A binder for this site has to satisfy aromatic rings and charged groups side by side. The target, the [ribosomal protein bS18]-alanine N-acetyltransferase from Eubacteriales, presents tyrosines and a phenylalanine among acidic and basic residues, so covering its greasy surfaces risks cutting polar groups off from water.

The target sequence is MPLIRPMCLEDLTEITYWEPILFGLSAWSREDYEQEMTENPFSHYFIAEVDGRIAGYLGVYLAYEHAEILTLATIPDYQRQGIARSLLHHAFDLARQAGCQVMSLEVRQSNQRAIALYQSEGFARVAVRKNYYADHEHADLMIKEMRENG

The starting minibinder, 67 residues long, is MSKKYDFDKLEKELKELKKIAKYLNDNKKDFILNEDVSEKDMKDYREVDWKVGARIIKIEKILEKLK

In silico complex, binder last:
């Protein structure tokens, strides 16, 4: 089980190394993360640690009755160890504590592994965003209904 | 004296910001379901939304200290 803790500014050197590798044109800059972490009261960022090392990270936006997954990443060496699922469950707990009724995300249609994870966790495809990404790939919009007590 | 004047301007700004925040919240569902919204559009929308909210929070903290 990973240890999940708040992201801190010292994590950003490693996070921004992985961002372009994992997200390409969708990668956030160090400045994007710094602004989000210091100025945005609605976004919340977390690290999953395994043996003191960063194994994954999560960004979630909590506003009113809506939660959004902003980013969810597993460092390649830690894939297939349940890291993404653990981070996702943390996001569910936060959304429920905040009283959110739905959680949404966008995912590249080519990212079948992520889509399968989200579907197994109760997300359903509800729309397609045409040419959503800068390289013109479509996104699936996926939504999960948040349930009290399960 | 000048702080009293700034207090009245801050209260007016707060009222207008709350109207904007309500509008953004009321229209968010229609925005996210629009198939022509891009990743950049979504980022821009979210940035406006959180900056309005952050300014509201800041003004409320200032006004509380001036009571």

All structures and binding effects described here are computed predictions, and none has been measured. The binder meets the target through two helices and the loop between them. Each variant is built on, and compared with, the running best, initially the starting design. Edits always refer to binder residues.

The first variant combines Ile32Val with Ser38Tyr and is predicted to be severely damaging. Originally, the backbone of Ile32 in helix 1 hydrogen-bonds to target Arg129, while Ser38 in the loop grazes target Tyr132. The variant yields no reliable bound structure. Valine removes a little hydrophobic bulk and tyrosine adds a large ring, but their effects cannot be separated.

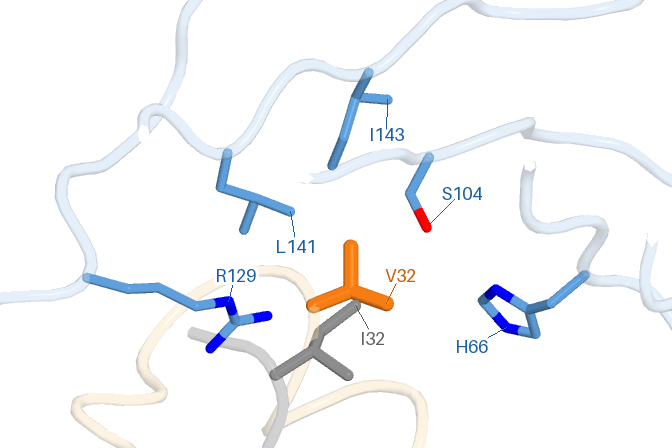
Ile32Val near target His66, Arg129, Leu141 and Ile143, with the old side chain gray, the new one orange and target residues blue. Only one of the repeated predictions is pictured each time, with dashes for its possible hydrogen bonds; some don't hold up in repeat predictions, and the text doesn't count them.

Glu39Val is expected to reduce affinity sharply. Binder Glu39, in helix 2, hydrogen-bonds to target Ser26, lies against Ser26, Tyr132 and Tyr133, and forms a main-chain hydrogen bond with Tyr132. With valine, no convincing complex emerges. A short, branched hydrocarbon plausibly lacks both the reach and the polar tip for this role.

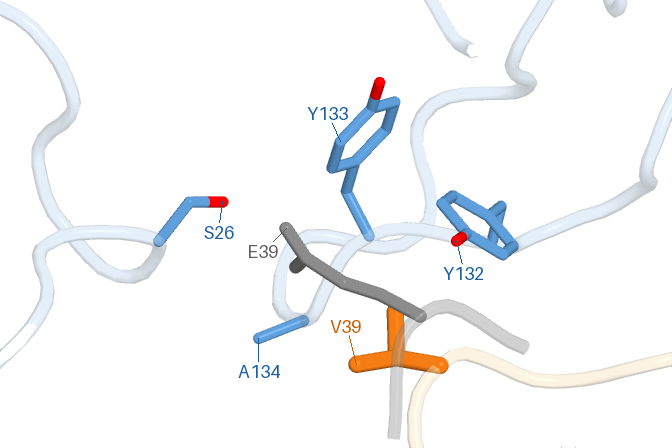
Glu39Val beside target Ser26, Tyr132, Tyr133 and Ala134.

Pairing Ala21Ile with Ala54Asn is predicted to do serious damage. Ala21 in helix 1 brushes target Tyr64, and Ala54 in helix 2 rests on target Pro41. Both edits enlarge a small residue that suits a helix, so crowding or a less stable helix could be responsible. The variant's placement is too uncertain to tell.

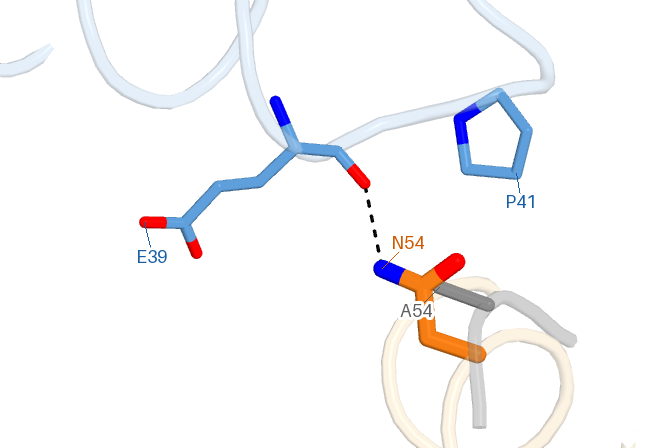
Ala54Asn beside target Glu39 and Pro41.

For Glu39Asp, the prediction is a large loss of affinity. Aspartate keeps the negative charge but is one methylene shorter, and the binder no longer docks convincingly. Charge alone is apparently insufficient: the side chain probably needs its length to reach target Ser26 while lying along the tyrosines.

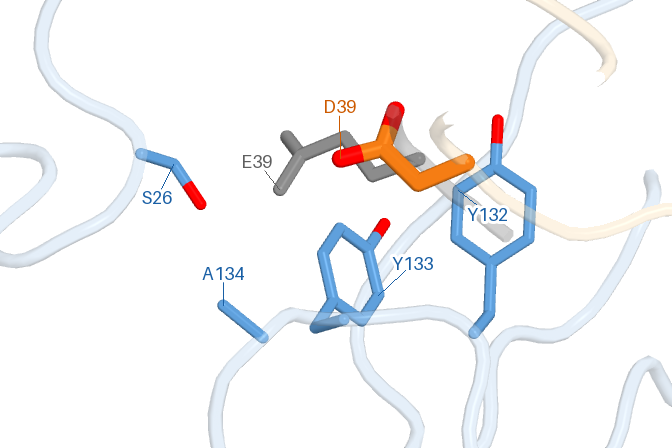
Glu39Asp with target Ser26, Tyr132, Tyr133 and Ala134.

Arg46Phe is predicted to be highly damaging. From helix 2, Arg46 lays its side chain against target Tyr61 and Leu70 and forms a salt bridge with target Glu68. No dependable arrangement is found with phenylalanine. Its ring offers hydrophobic surface but would likely leave the target's carboxylate short of a partner.

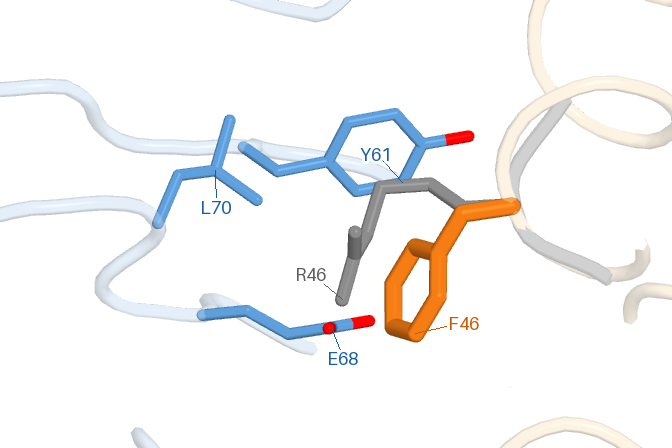
Arg46Phe, laid onto the earlier design's pose, with target Tyr61, Glu68 and Leu70.

With Glu39Arg, affinity is expected to fall steeply. Glutamate's contacts with target Ser26, Tyr132 and Tyr133 give way to an undefined binding mode. Arginine is long and polar, but its tip is bulkier, positive and a hydrogen-bond donor, any of which might be a poor match here.

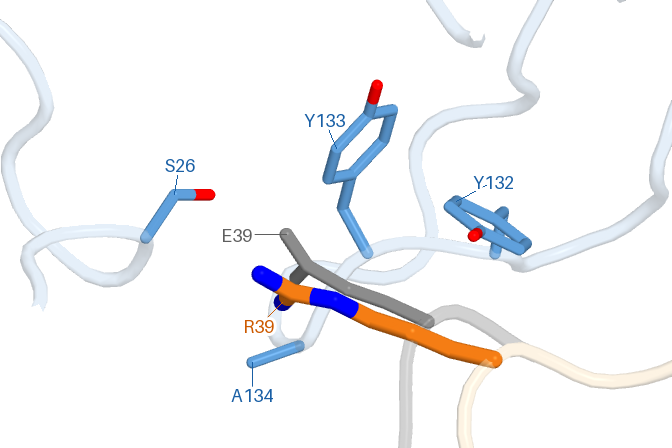
Glu39Arg near target Ser26, Tyr132, Tyr133 and Ala134.

Lys28Arg is predicted to be advantageous. In helix 1, lysine forms a salt bridge with target Glu68, whereas arginine lies against target His66, perhaps because its flat guanidinium suits a ring. Elsewhere, binder Asn25 gains a hydrogen bond to target Glu65, binder Val37 settles against target Arg129, and the backbone of binder Arg46 bonds to target Tyr61. Binder Glu39 loses its packing on target Ser26. The benefit may thus come from a wider adjustment that outweighs the lost salt bridge. This variant becomes the running best.

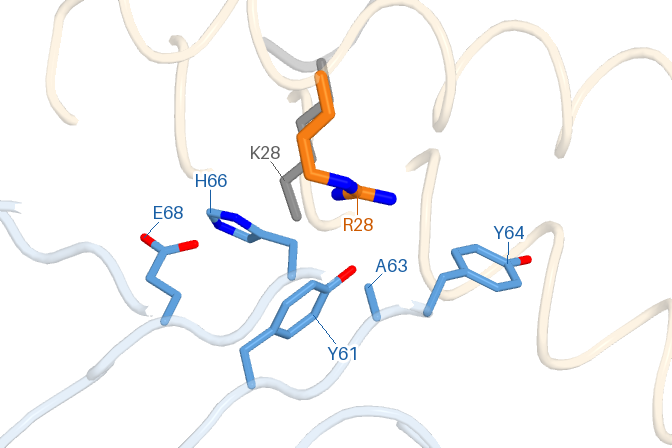
Lys28Arg among target Tyr61, Ala63, Tyr64, His66 and Glu68.

Together, Asn25Glu and Leu33Gln are expected to reduce affinity greatly. Both lie in helix 1, where Asn25 rests on target Tyr64 and hydrogen-bonds to Glu65, and Leu33 lightly touches target Val126, Arg129 and Leu141. The variant has no trustworthy bound structure. An acid beside Glu65 could be repelled, and glutamine could suit the hydrophobic residues poorly, but neither edit is tested alone.

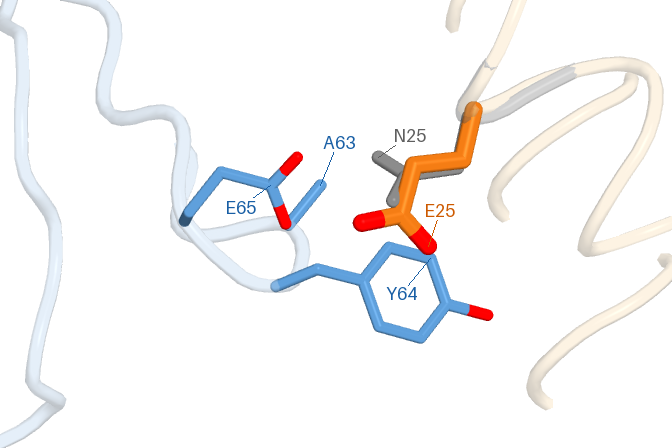
Asn25Glu, laid onto the earlier design's pose, with target Ala63, Tyr64 and Glu65.

The combination of Asn25Lys and Val52Thr is predicted to be damaging. Lys25 still lies on target Tyr64 but loses the hydrogen bond to Glu65, despite its complementary charge. Position 52, in helix 2, has no lasting target contact with either residue. The backbone bond from binder Arg46 to target Tyr61 also disappears, while binder Glu39 regains packing on target Ser26 and binder Trp50 bonds to target Glu36. Asparagine's compact amide may fit better than lysine, although threonine could also be disturbing the binder itself.

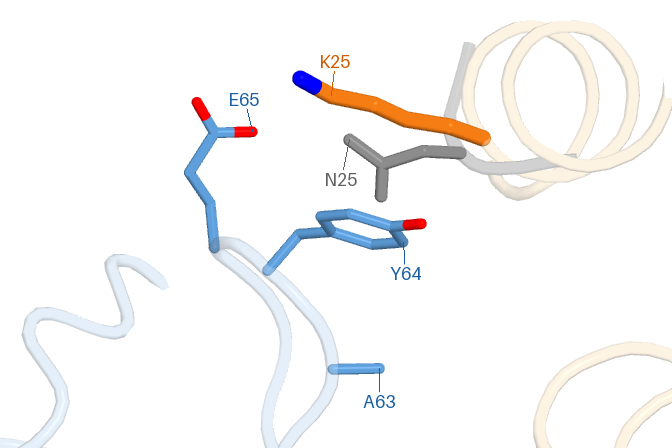
Asn25Lys beside target Ala63, Tyr64 and Glu65.

Ile57Thr is expected to reduce affinity. Ile57 in helix 2 sits against target Pro41, while threonine makes no persistent contact. The smaller, more polar side chain presumably gives up useful hydrophobic cover of the proline ring.

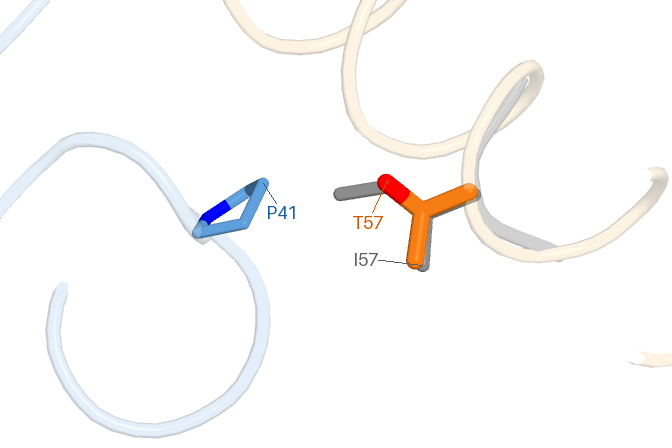
Ile57Thr next to target Pro41.

Glu39Gln is predicted to be damaging. Glutamine keeps the hydrogen bond to target Ser26, the main-chain bond with Tyr132 and the packing on Tyr132 and Tyr133, so the contacts do not explain the loss. Since the two side chains are nearly the same shape, the negative charge itself probably contributes.

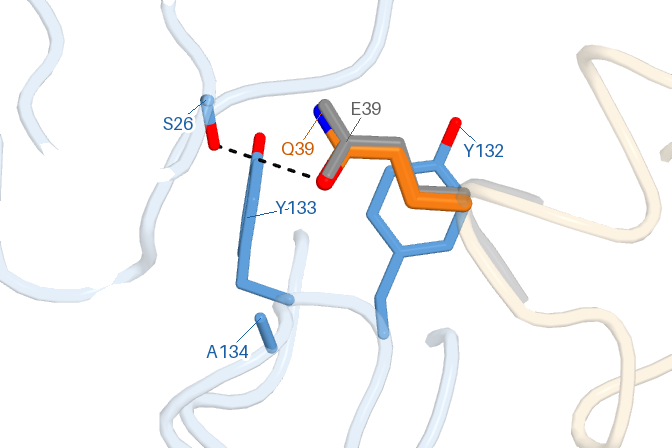
Glu39Gln with target Ser26, Tyr132, Tyr133 and Ala134.

A large drop in affinity is expected from Glu39Lys. Lysine still bonds to target Ser26 and touches Tyr132, but loses Tyr133 and the main-chain bond with Tyr132. The disruption spreads: binder Glu35 loses its backbone bond with target Lys130, binder Lys43 its salt bridge with target Asp32, and binder Trp50 its contact with target Gln35. New packing of binder Leu33 on target Val126 and binder Met42 on target Arg129 does not compensate. Taken together, the substitutions at position 39 suggest a need for both glutamate's length and its charge.

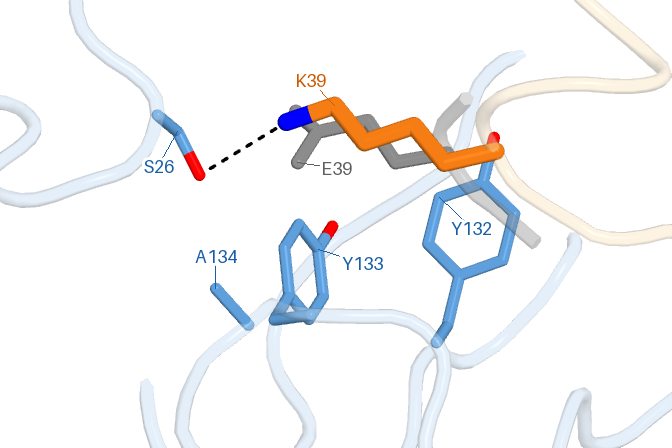
Glu39Lys beside target Ser26, Tyr132, Tyr133 and Ala134.

Glu35Phe is predicted to reduce affinity. In the binder's loop, Glu35 makes a backbone-to-backbone hydrogen bond with target Lys130. Phenylalanine loses this bond and only skims target Arg129. A side-chain edit can evidently cost a main-chain contact, perhaps by shifting the loop, and the ring finds little to cover in return.

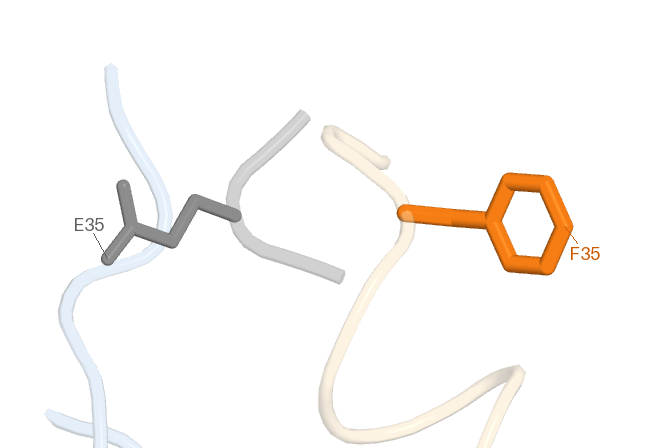
Glu35Phe, with the old binder laid onto the new pose and no target residue close enough to be drawn.

Trp50Ala is predicted to be very damaging. The indole of Trp50 projects from helix 2 against target Gln35, Glu39, Asn40, Phe42 and Tyr61. With only a methyl group in its place, no credible complex is obtained, which suggests that the broad ring serves as an anchor.

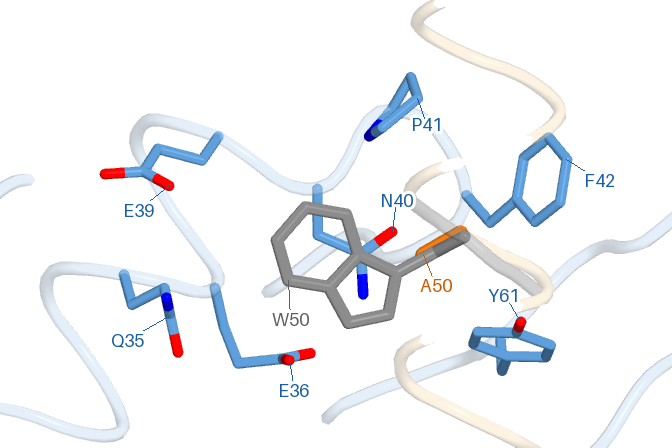
Trp50Ala, laid onto the earlier design's pose, among target Gln35, Glu36, Glu39, Asn40, Pro41, Phe42 and Tyr61.

Lys29Met with Ser38Asn is expected to enhance affinity. In helix 1, Lys29 has no stable target contact, whereas methionine just reaches target His66 and Ile143. In the loop, asparagine turns serine's glancing contact with target Tyr132 into proper packing. Either gain in coverage could account for the result, and both edits pass into the running best.

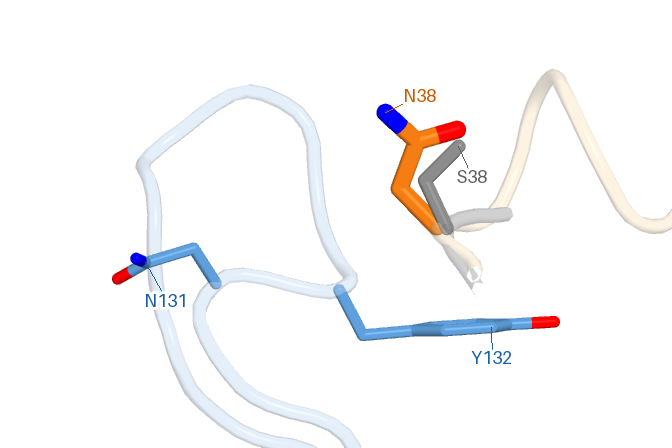
Ser38Asn beside target Asn131 and Tyr132.

Val37Pro is predicted to be damaging. Val37, in the loop, both lies against target Arg129 and hydrogen-bonds to it through the backbone. Proline keeps the packing but loses the bond, and binder Glu35 loses its backbone bond and packing with target Lys130. Proline restricts the main chain and has no amide hydrogen, which likely spoils the loop's alignment with the target.

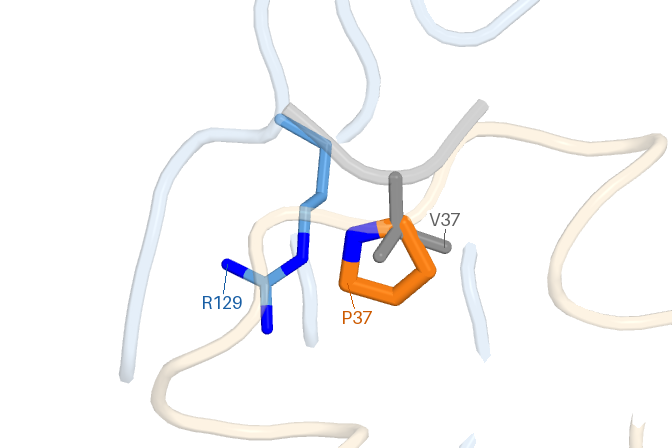
Val37Pro next to target Arg129.

For Gly53Arg, the predicted effect is advantageous. Gly53 in helix 2 scarcely reaches target Phe42 and Tyr64. Arginine lies against Phe42, Ala63 and Tyr64 and hydrogen-bonds to target Tyr61 and the backbone of target Leu62. It appears to fill vacant space while satisfying polar groups, and replacing glycine may also steady the helix. Binder Ile57 shifts from target Pro41 to Phe42, binder Trp50 takes over from Arg46 in making a backbone bond to target Tyr61, and binder Glu39 packs on target Ser26 again. The edit joins the running best.

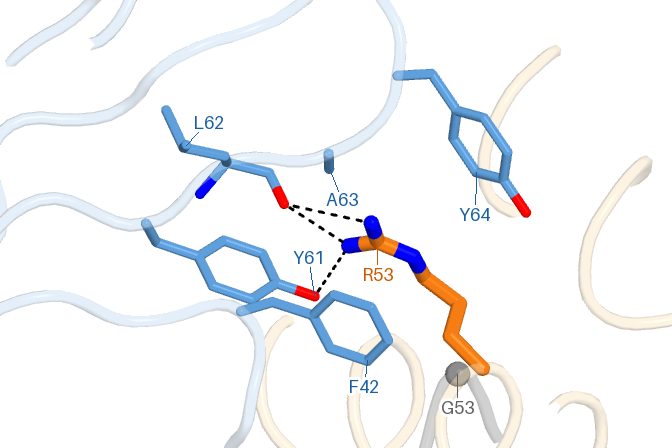
Gly53Arg among target Phe42, Tyr61, Leu62, Ala63 and Tyr64.

Ile32Tyr is predicted to be tolerated, leaving affinity about unchanged. Tyrosine keeps the backbone bond to target Arg129 but exchanges isoleucine's contact with target Leu141 for packing and a hydrogen bond with target Glu68. Binder Met29 gains packing on target His66 and binder Met42 on target Arg129, while binder Leu33 loses Leu141. The gains and losses seem to cancel, and the running best keeps isoleucine.

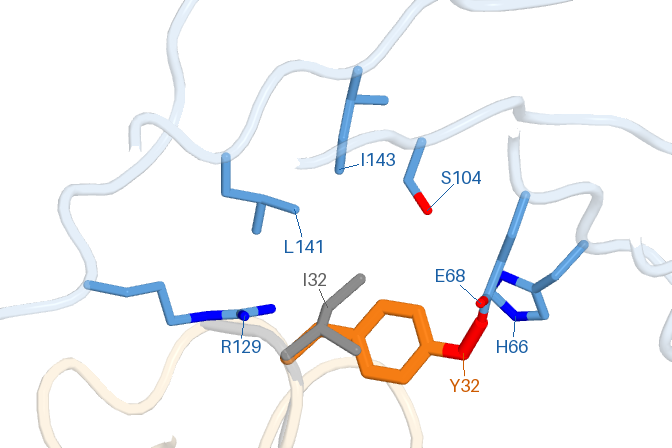
Ile32Tyr among target His66, Glu68, Ser104, Arg129, Leu141 and Ile143.

The best design overall carries Lys28Arg, Lys29Met, Ser38Asn and Gly53Arg. Its interface is modelled with confidence, and its predicted binding is far better than that of the starting design.

Its sequence is MSKKYDFDKLEKELKELKKIAKYLNDNRMDFILNEDVNEKDMKDYREVDWKVRARIIKIEKILEKLK

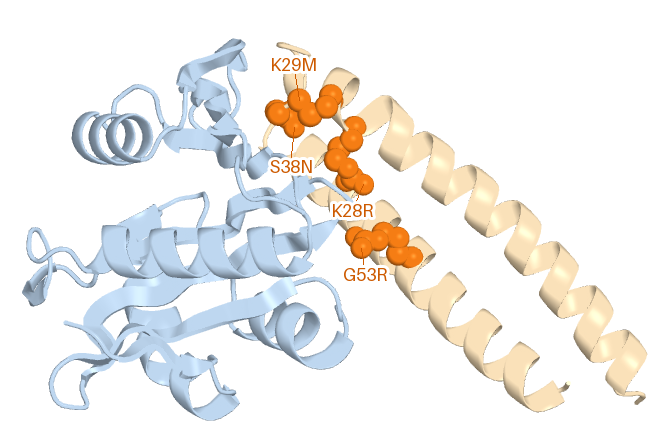
The final complex, with the target pale blue, the binder pale orange and side chains that differ from the start as orange spheres.

The predictions favor a binder anchored through helix 2. Position 39 calls for glutamate against target Ser26, Tyr132 and Tyr133, and position 46 for a long cation spanning target Tyr61, Leu70 and Glu68. Position 50 suits a broad aromatic ring near target Asn40 and Tyr61, position 53 an arginine that both packs and hydrogen-bonds around target Tyr61 to Tyr64, and position 57 a hydrophobic side chain by target Pro41 and Phe42.

In helix 1 and the loop, they favor arginine at 28 against target His66 and, as a pair, methionine at 29 and asparagine at 38. Position 32 accepts isoleucine or tyrosine. Keeping Asn25 and Ala54 is reasonable, though the evidence comes only from paired edits. The predictions argue against shortening, neutralizing or reversing the charge of binder Glu39, placing phenylalanine at 46, or shrinking the side chains at 50 and 57. They also disfavor phenylalanine at 35 and proline at 37, which cost the loop its backbone bonding along target Arg129 and Lys130.